Engineer: How does a small protein grip a site that mixes greasy side chains, charged groups and strand backbone, where every polar atom it buries needs a new partner? The target is a UPF0113 domain-containing protein from Acidianus.

Target sequence: MPSQKMLVKTLKTRELMKILEKIIIEFECSYDELYEYFSKYHIYEIIGEKFSQISISTSDFSNIIDIISKIGLHPYMVGTPILRITESKKIFPLLPLGNILSKYCKKIIRLNENLINKLIYGKTIEINEKINFNRVIILNNYGEFIAYAKITREKNSTLIIPELDIGWYLRKGG

Starting minibinder, 75 residues: MTIEEKIKEIEKFLEKNAEKLKDFLTAISDDNELFVMKKTGKKGPFKAFDLKKYKDAEELIKDLNKFIEKVEKEK

Analyst: Nothing here is measured in a lab: the structures are computed, and each effect is judged from the modelled interface. The starting design, our first baseline, has no reliable placement on the target.

Engineer: What happens with K22Y in a binder loop and L25Y in its first strand?

Analyst: The candidate is predicted to bind worse. Neither version docks convincingly, so contacts cannot explain the difference.

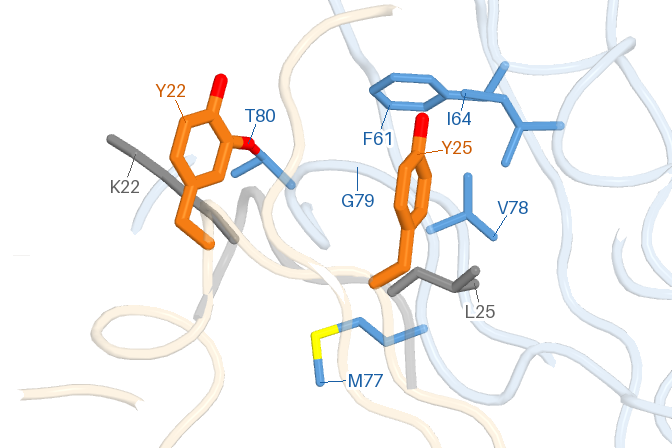
K22Y and L25Y near target F61, I64 and V78, with the old binder overlaid on the new pose, old side chains gray, new ones orange and target residues blue. These views use one predicted model apiece and draw its polar contacts as dashes; the text goes by what most predictions agree on, which may be fewer bonds.

Engineer: And L14Y, in the binder's first helix?

Analyst: Computed binding goes up, and L14Y enters the baseline. A defined pose now appears, with Y14 against target M77. An aromatic ring plausibly offers methionine a broader surface than leucine does.

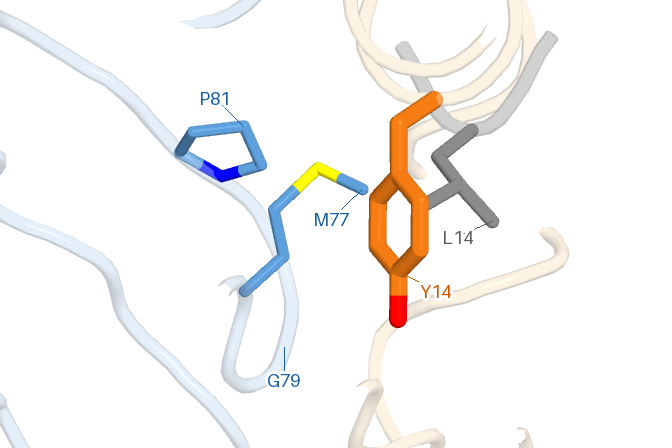
L14Y beside target M77, G79 and P81.

Engineer: What about E11V, in the same helix?

Analyst: Predicted affinity is essentially unchanged, so E11 stays. The glutamate packs against and hydrogen-bonds to target Y76 and forms a salt bridge with target R84, while valine only grazes them. Other changes may compensate: binder E15 leaves target P96 and pairs with R84, and binder I28 settles against Y76.

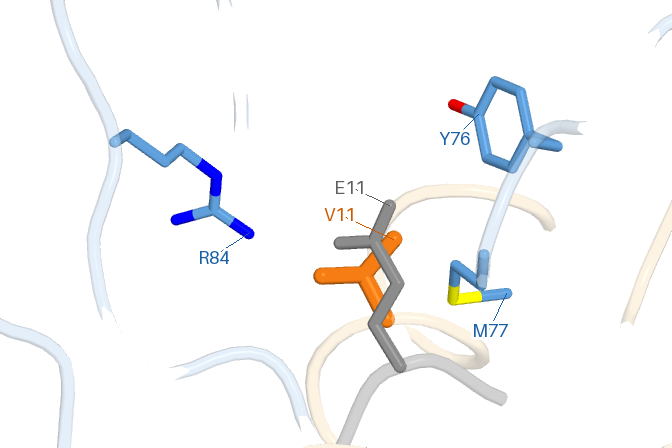
E11V with target Y76, M77 and R84.

Engineer: How does I7L, earlier in that helix, fare?

Analyst: It is predicted to bind better and is carried forward. Both isomers rest on target Y76, but L7 adds a hydrogen bond to it through the binder's backbone. Binder E9 gains a bond to the backbone of target G173, while binder E11 loses its hold on Y76. Moving the side chain's branch outward may let the helix seat differently.

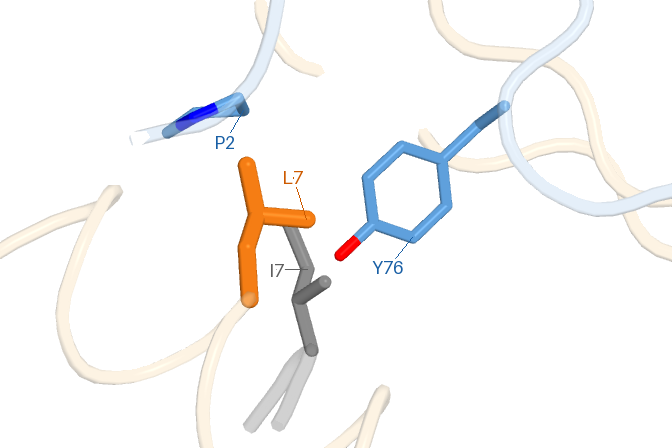
I7L near target P2 and Y76.

Engineer: What does G44Y do in a binder loop?

Analyst: Predicted affinity decreases sharply. Neither residue keeps a steady contact with the target, yet the binder docks differently. Local contacts do not explain this, and the baseline keeps glycine.

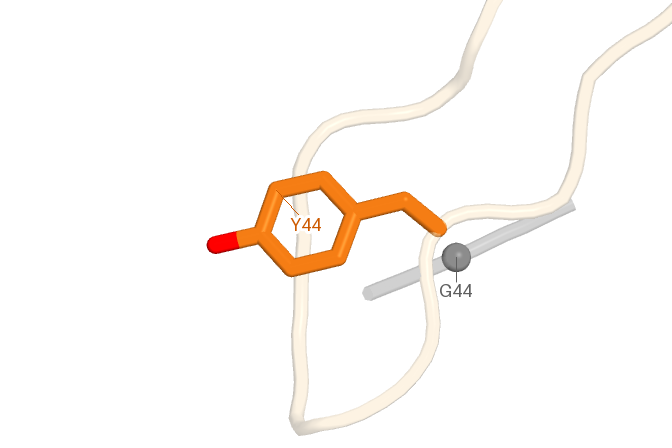
G44Y, with the old binder overlaid on the new pose and no target residue close enough to draw.

Engineer: Suppose the first helix takes K8S and K16F together.

Analyst: That candidate is expected to be a much weaker binder. In the baseline, K8 brushes target G173 and G174, and K16 lies against target Y169. In the altered pose, S8 has no lasting partner and F16 meets target K50. Losing two positive charges may matter, but neither mutation can be singled out.

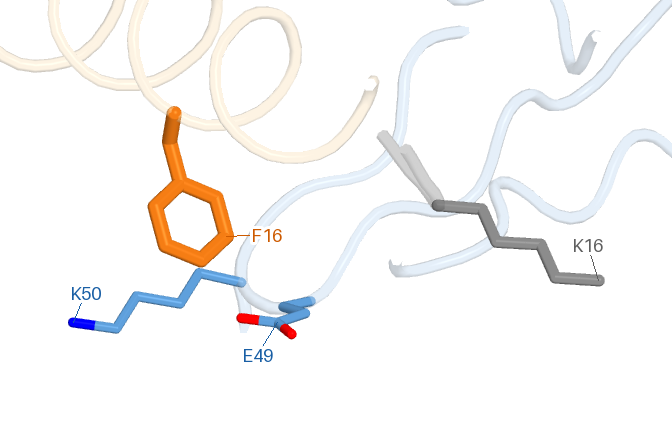
K16F near target E49 and K50, with the old binder overlaid on the new pose.

Engineer: And E4D with K12T, also in that helix?

Analyst: Computed binding goes down. Position 4 has no steady contact either way, but K12 lies along target W168 and hydrogen-bonds to the backbone of target R171, and threonine does neither. The pose shifts, and binder E11 loses its salt bridge to target R84. Lost reach at position 12 is a likely cause, though the pair does not isolate it.

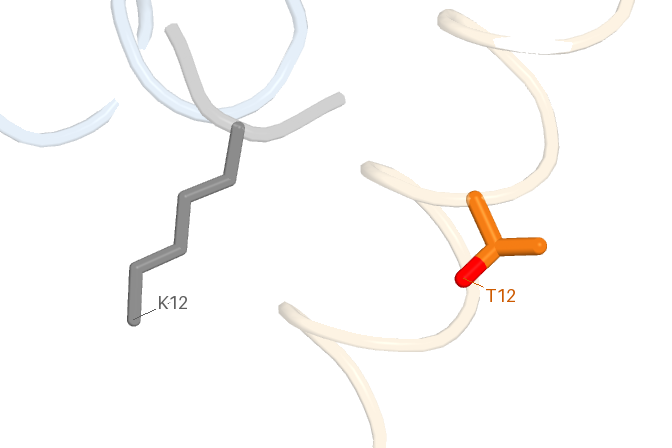
K12T, with the old binder overlaid on the new pose and no target residue within drawing range.

Engineer: What about A27G, in the first strand?

Analyst: Predicted affinity is far lower. A27 only lightly touches target I68 and the stretch from L73 to Y76, yet with glycine no reliable pose remains. The added flexibility may loosen a strand whose neighbouring residues bond to the target's backbone.

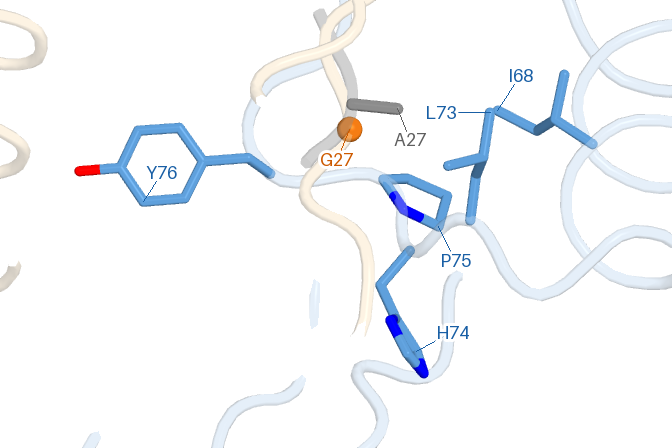
A27G among target I68, L73, H74, P75 and Y76.

Engineer: How do the helix mutations I10W and E15L turn out?

Analyst: The pair is predicted to bind worse. I10 skims target Y76, whereas W10 rests on target I71 in a different pose. E15 lies against target P96, W168 and Y169, with a backbone hydrogen bond to Y169, and L15 keeps none of this. Either the new bulk or the lost glutamate could be responsible.

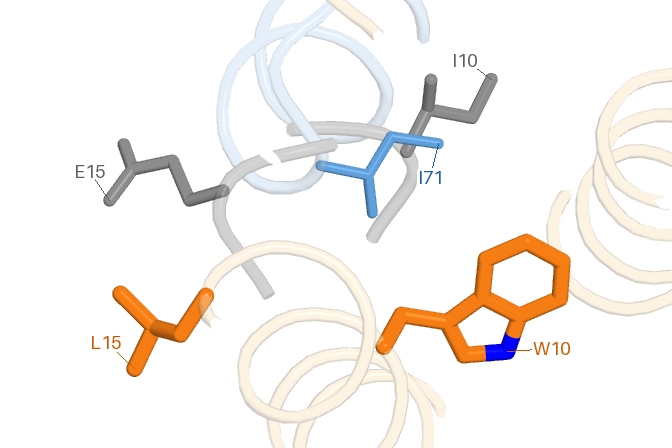
I10W and E15L with target I71, the old binder overlaid on the new pose.

Engineer: What follows from T26E and I28L in the first strand?

Analyst: Computed binding goes down steeply. T26 pairs backbone to backbone with target Y76 and M77, and I28 does so with target H74, as strands do in a sheet. The candidate docks differently, with neither position engaged. Side chains evidently can influence pairing that the main chain makes.

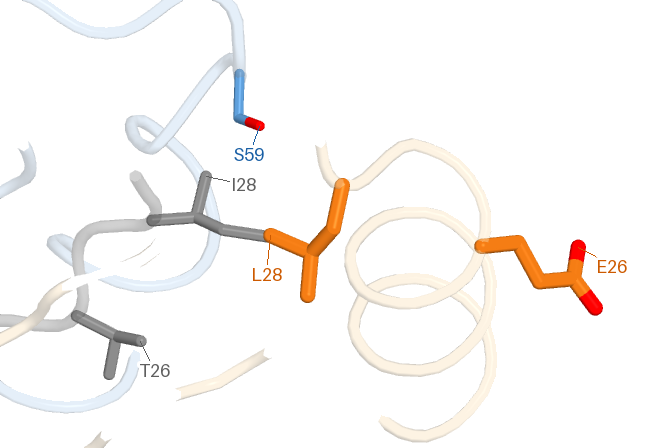
T26E and I28L with target S59, the old binder overlaid on the new pose.

Engineer: And T26D alone?

Analyst: It is predicted to bind far worse. The pairing with target Y76 and M77 gives way to no dependable pose. Together with the glutamate candidate, this suggests that negative charge is unwelcome beside those largely nonpolar residues. Aspartate is also a poor strand former.

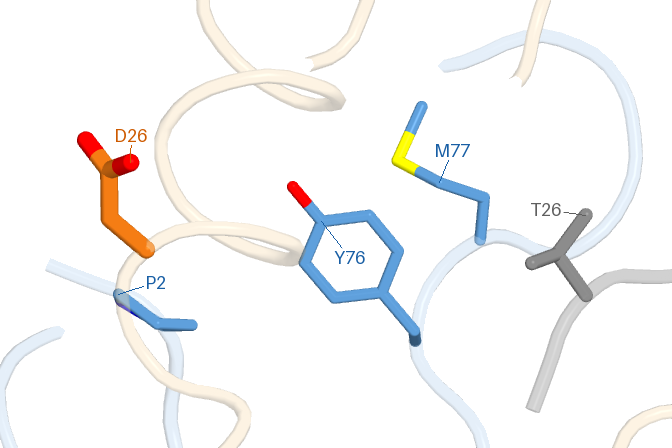
T26D near target P2, Y76 and M77, with the variant overlaid on the earlier pose.

Engineer: What about the loop mutations K22S and D30T?

Analyst: Predicted affinity decreases greatly. The backbone of K22 hydrogen-bonds to target S57, and D30 bonds to target H74, but the candidate cannot be placed with confidence. These contacts flank the binder's first strand and may pin its ends, though their roles are not separated here.

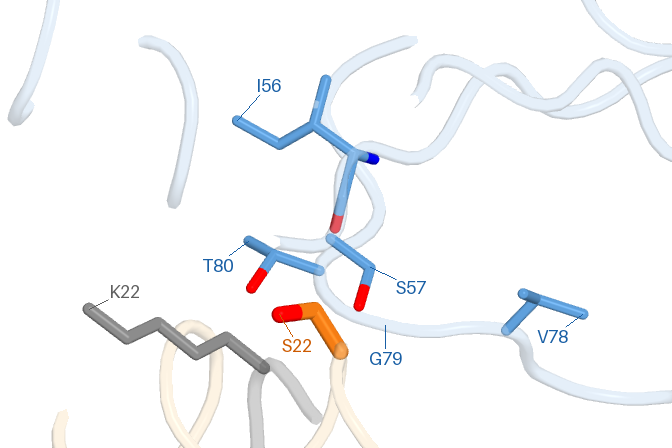
K22S near target I56, S57 and T80, with the variant overlaid on the earlier pose.

Engineer: Back in the helix, what does K12S do by itself?

Analyst: The result is expected to be a far weaker binder. Serine loses lysine's contacts with target W168 and R171, the pose shifts, and links to target G173, R84 and P96 go too. As with threonine, a short side chain seems unable to span the gap.

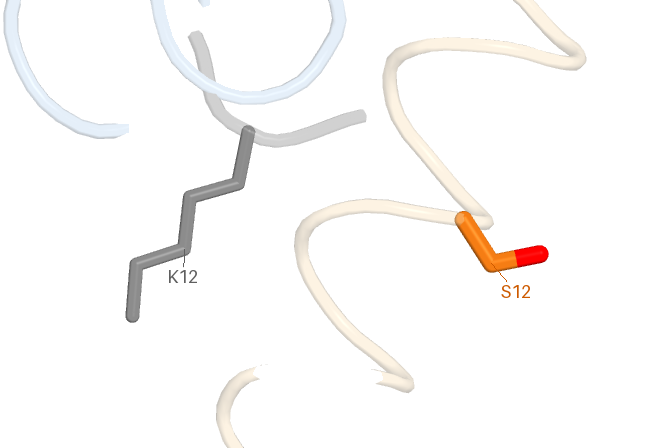
K12S, with the old binder overlaid on the new pose and no target residue near enough to show.

Engineer: And K8S in the helix with L25W in the strand?

Analyst: Predicted affinity is much lower. L25 nestles among target F61, I65 and V78, while K8 makes only glancing contact, and the candidate has no trustworthy pose. Tryptophan may overfill that hydrophobic patch, but K8S appears in both this and an earlier steep loss, so it cannot be cleared.

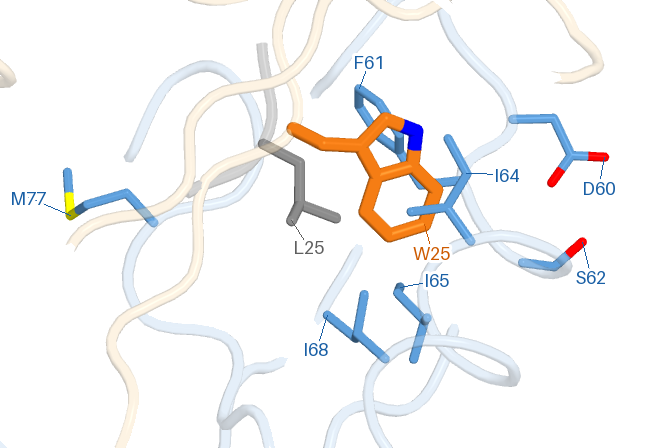
L25W near target F61, I64, I65 and I68, with the variant overlaid on the earlier pose.

Engineer: How about K22L in the loop with F24W in the strand?

Analyst: Predicted affinity increases, and both join the baseline. L22 keeps the backbone bond to target S57 and adds packing against target Y41, I56 and S57. W24 pairs with the backbone of target G79 just as F24 does. Binder Y14 gains contacts with target G79 and P81, while binder D23 loses bonds to target T58 and S59. Leucine's nonpolar packing is a plausible reason, but it is not isolated.

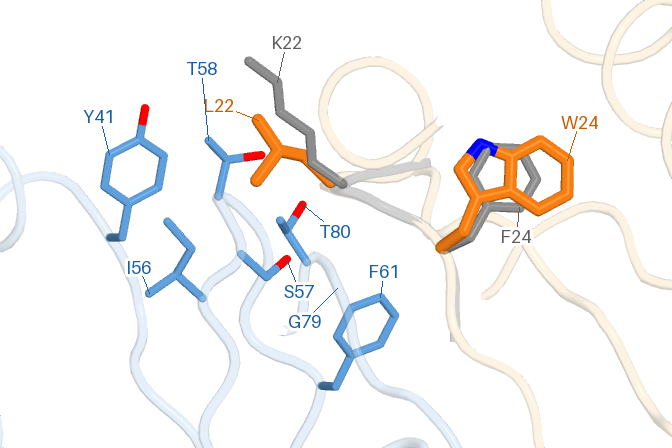
K22L and F24W with target Y41, I56, S57, F61 and G79.

Engineer: What happens with T26I in the strand and G44Y in the loop?

Analyst: This candidate is predicted to bind better and becomes the baseline. I26 preserves the strand pairing and trades threonine's side-chain hydrogen bond to the backbone of target M77 for packing on that residue. Y44 reaches target F61 and I64, where glycine has no steady contact. Binder E15 gains a salt bridge to target R84 and binder D23 bonds to target S57 and T58, while binder E9 and K12 lose their bonds to target G173 and R171.

G44Y alone lowers computed binding sharply in an earlier baseline, so its effect may depend on I26, L22 or W24. Neither new mutation earns sole credit.

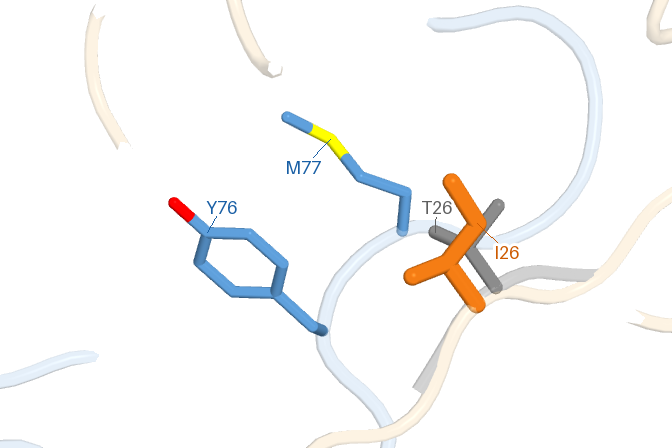
T26I beside target Y76 and M77.

Engineer: And A18N, in the first helix?

Analyst: Computed binding goes down a long way. The backbone of A18 hydrogen-bonds to target T80, whereas that of N18 bonds to target K50 in a different pose. The larger, polar side chain may not fit where the helix comes so close.

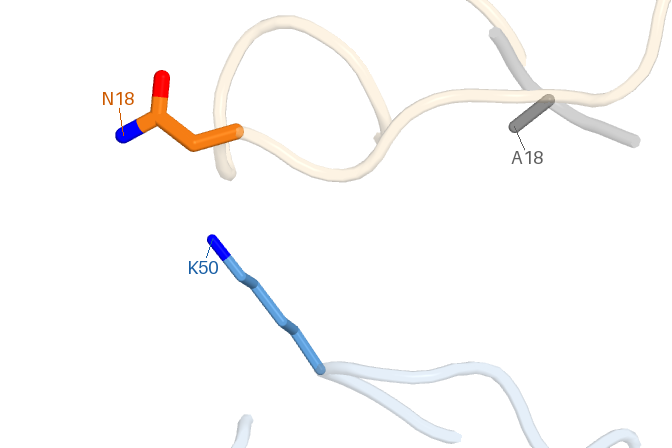
A18N near target K50, with the old binder overlaid on the new pose.

Engineer: Which design comes out best overall?

Analyst: The one carrying I7L, L14Y, K22L, F24W, T26I and G44Y. It is predicted to bind far better than the start, with a confidently modelled interface.

Final sequence: MTIEEKLKEIEKFYEKNAEKLLDWLIAISDDNELFVMKKTGKKYPFKAFDLKKYKDAEELIKDLNKFIEKVEKEK

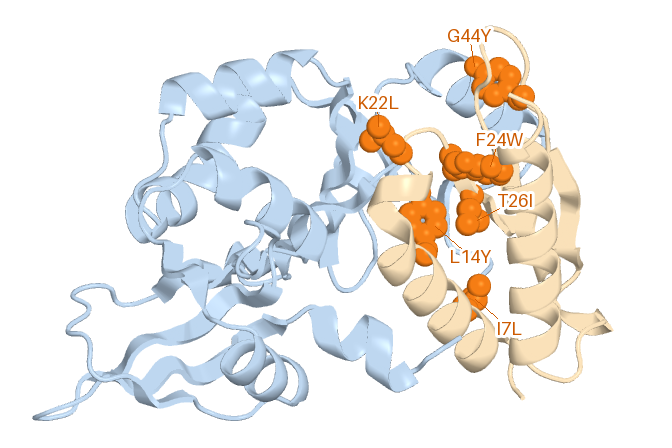
The final complex, with the target pale blue, the binder pale orange and side chains that differ from the start as orange spheres.

Engineer: So what does this target want from a binder?

Analyst: The predictions favor a strand whose positions 24, 26 and 28 pair with the backbone of target G79, M77, Y76 and H74. Around it they favor hydrophobic or aromatic side chains: L7 on target Y76, Y14 and I26 on target M77, L22 on target Y41 and I56, L25 and Y44 around target F61, and F35 on target L73. Acidic residues supply polar links, with E11 to target Y76, E15 to target R84, E19 to target N99, D23 to target S57 through S59, and D30 to target H74. Binder K16 lays its long chain against target W168 and Y169.

They disfavor negative charge at binder position 26, glycine at 27, asparagine in place of the small alanine at 18, and short side chains at 12, at least in the baseline where those appear. Large aromatics at 25 also look risky, although that evidence comes only from paired mutations.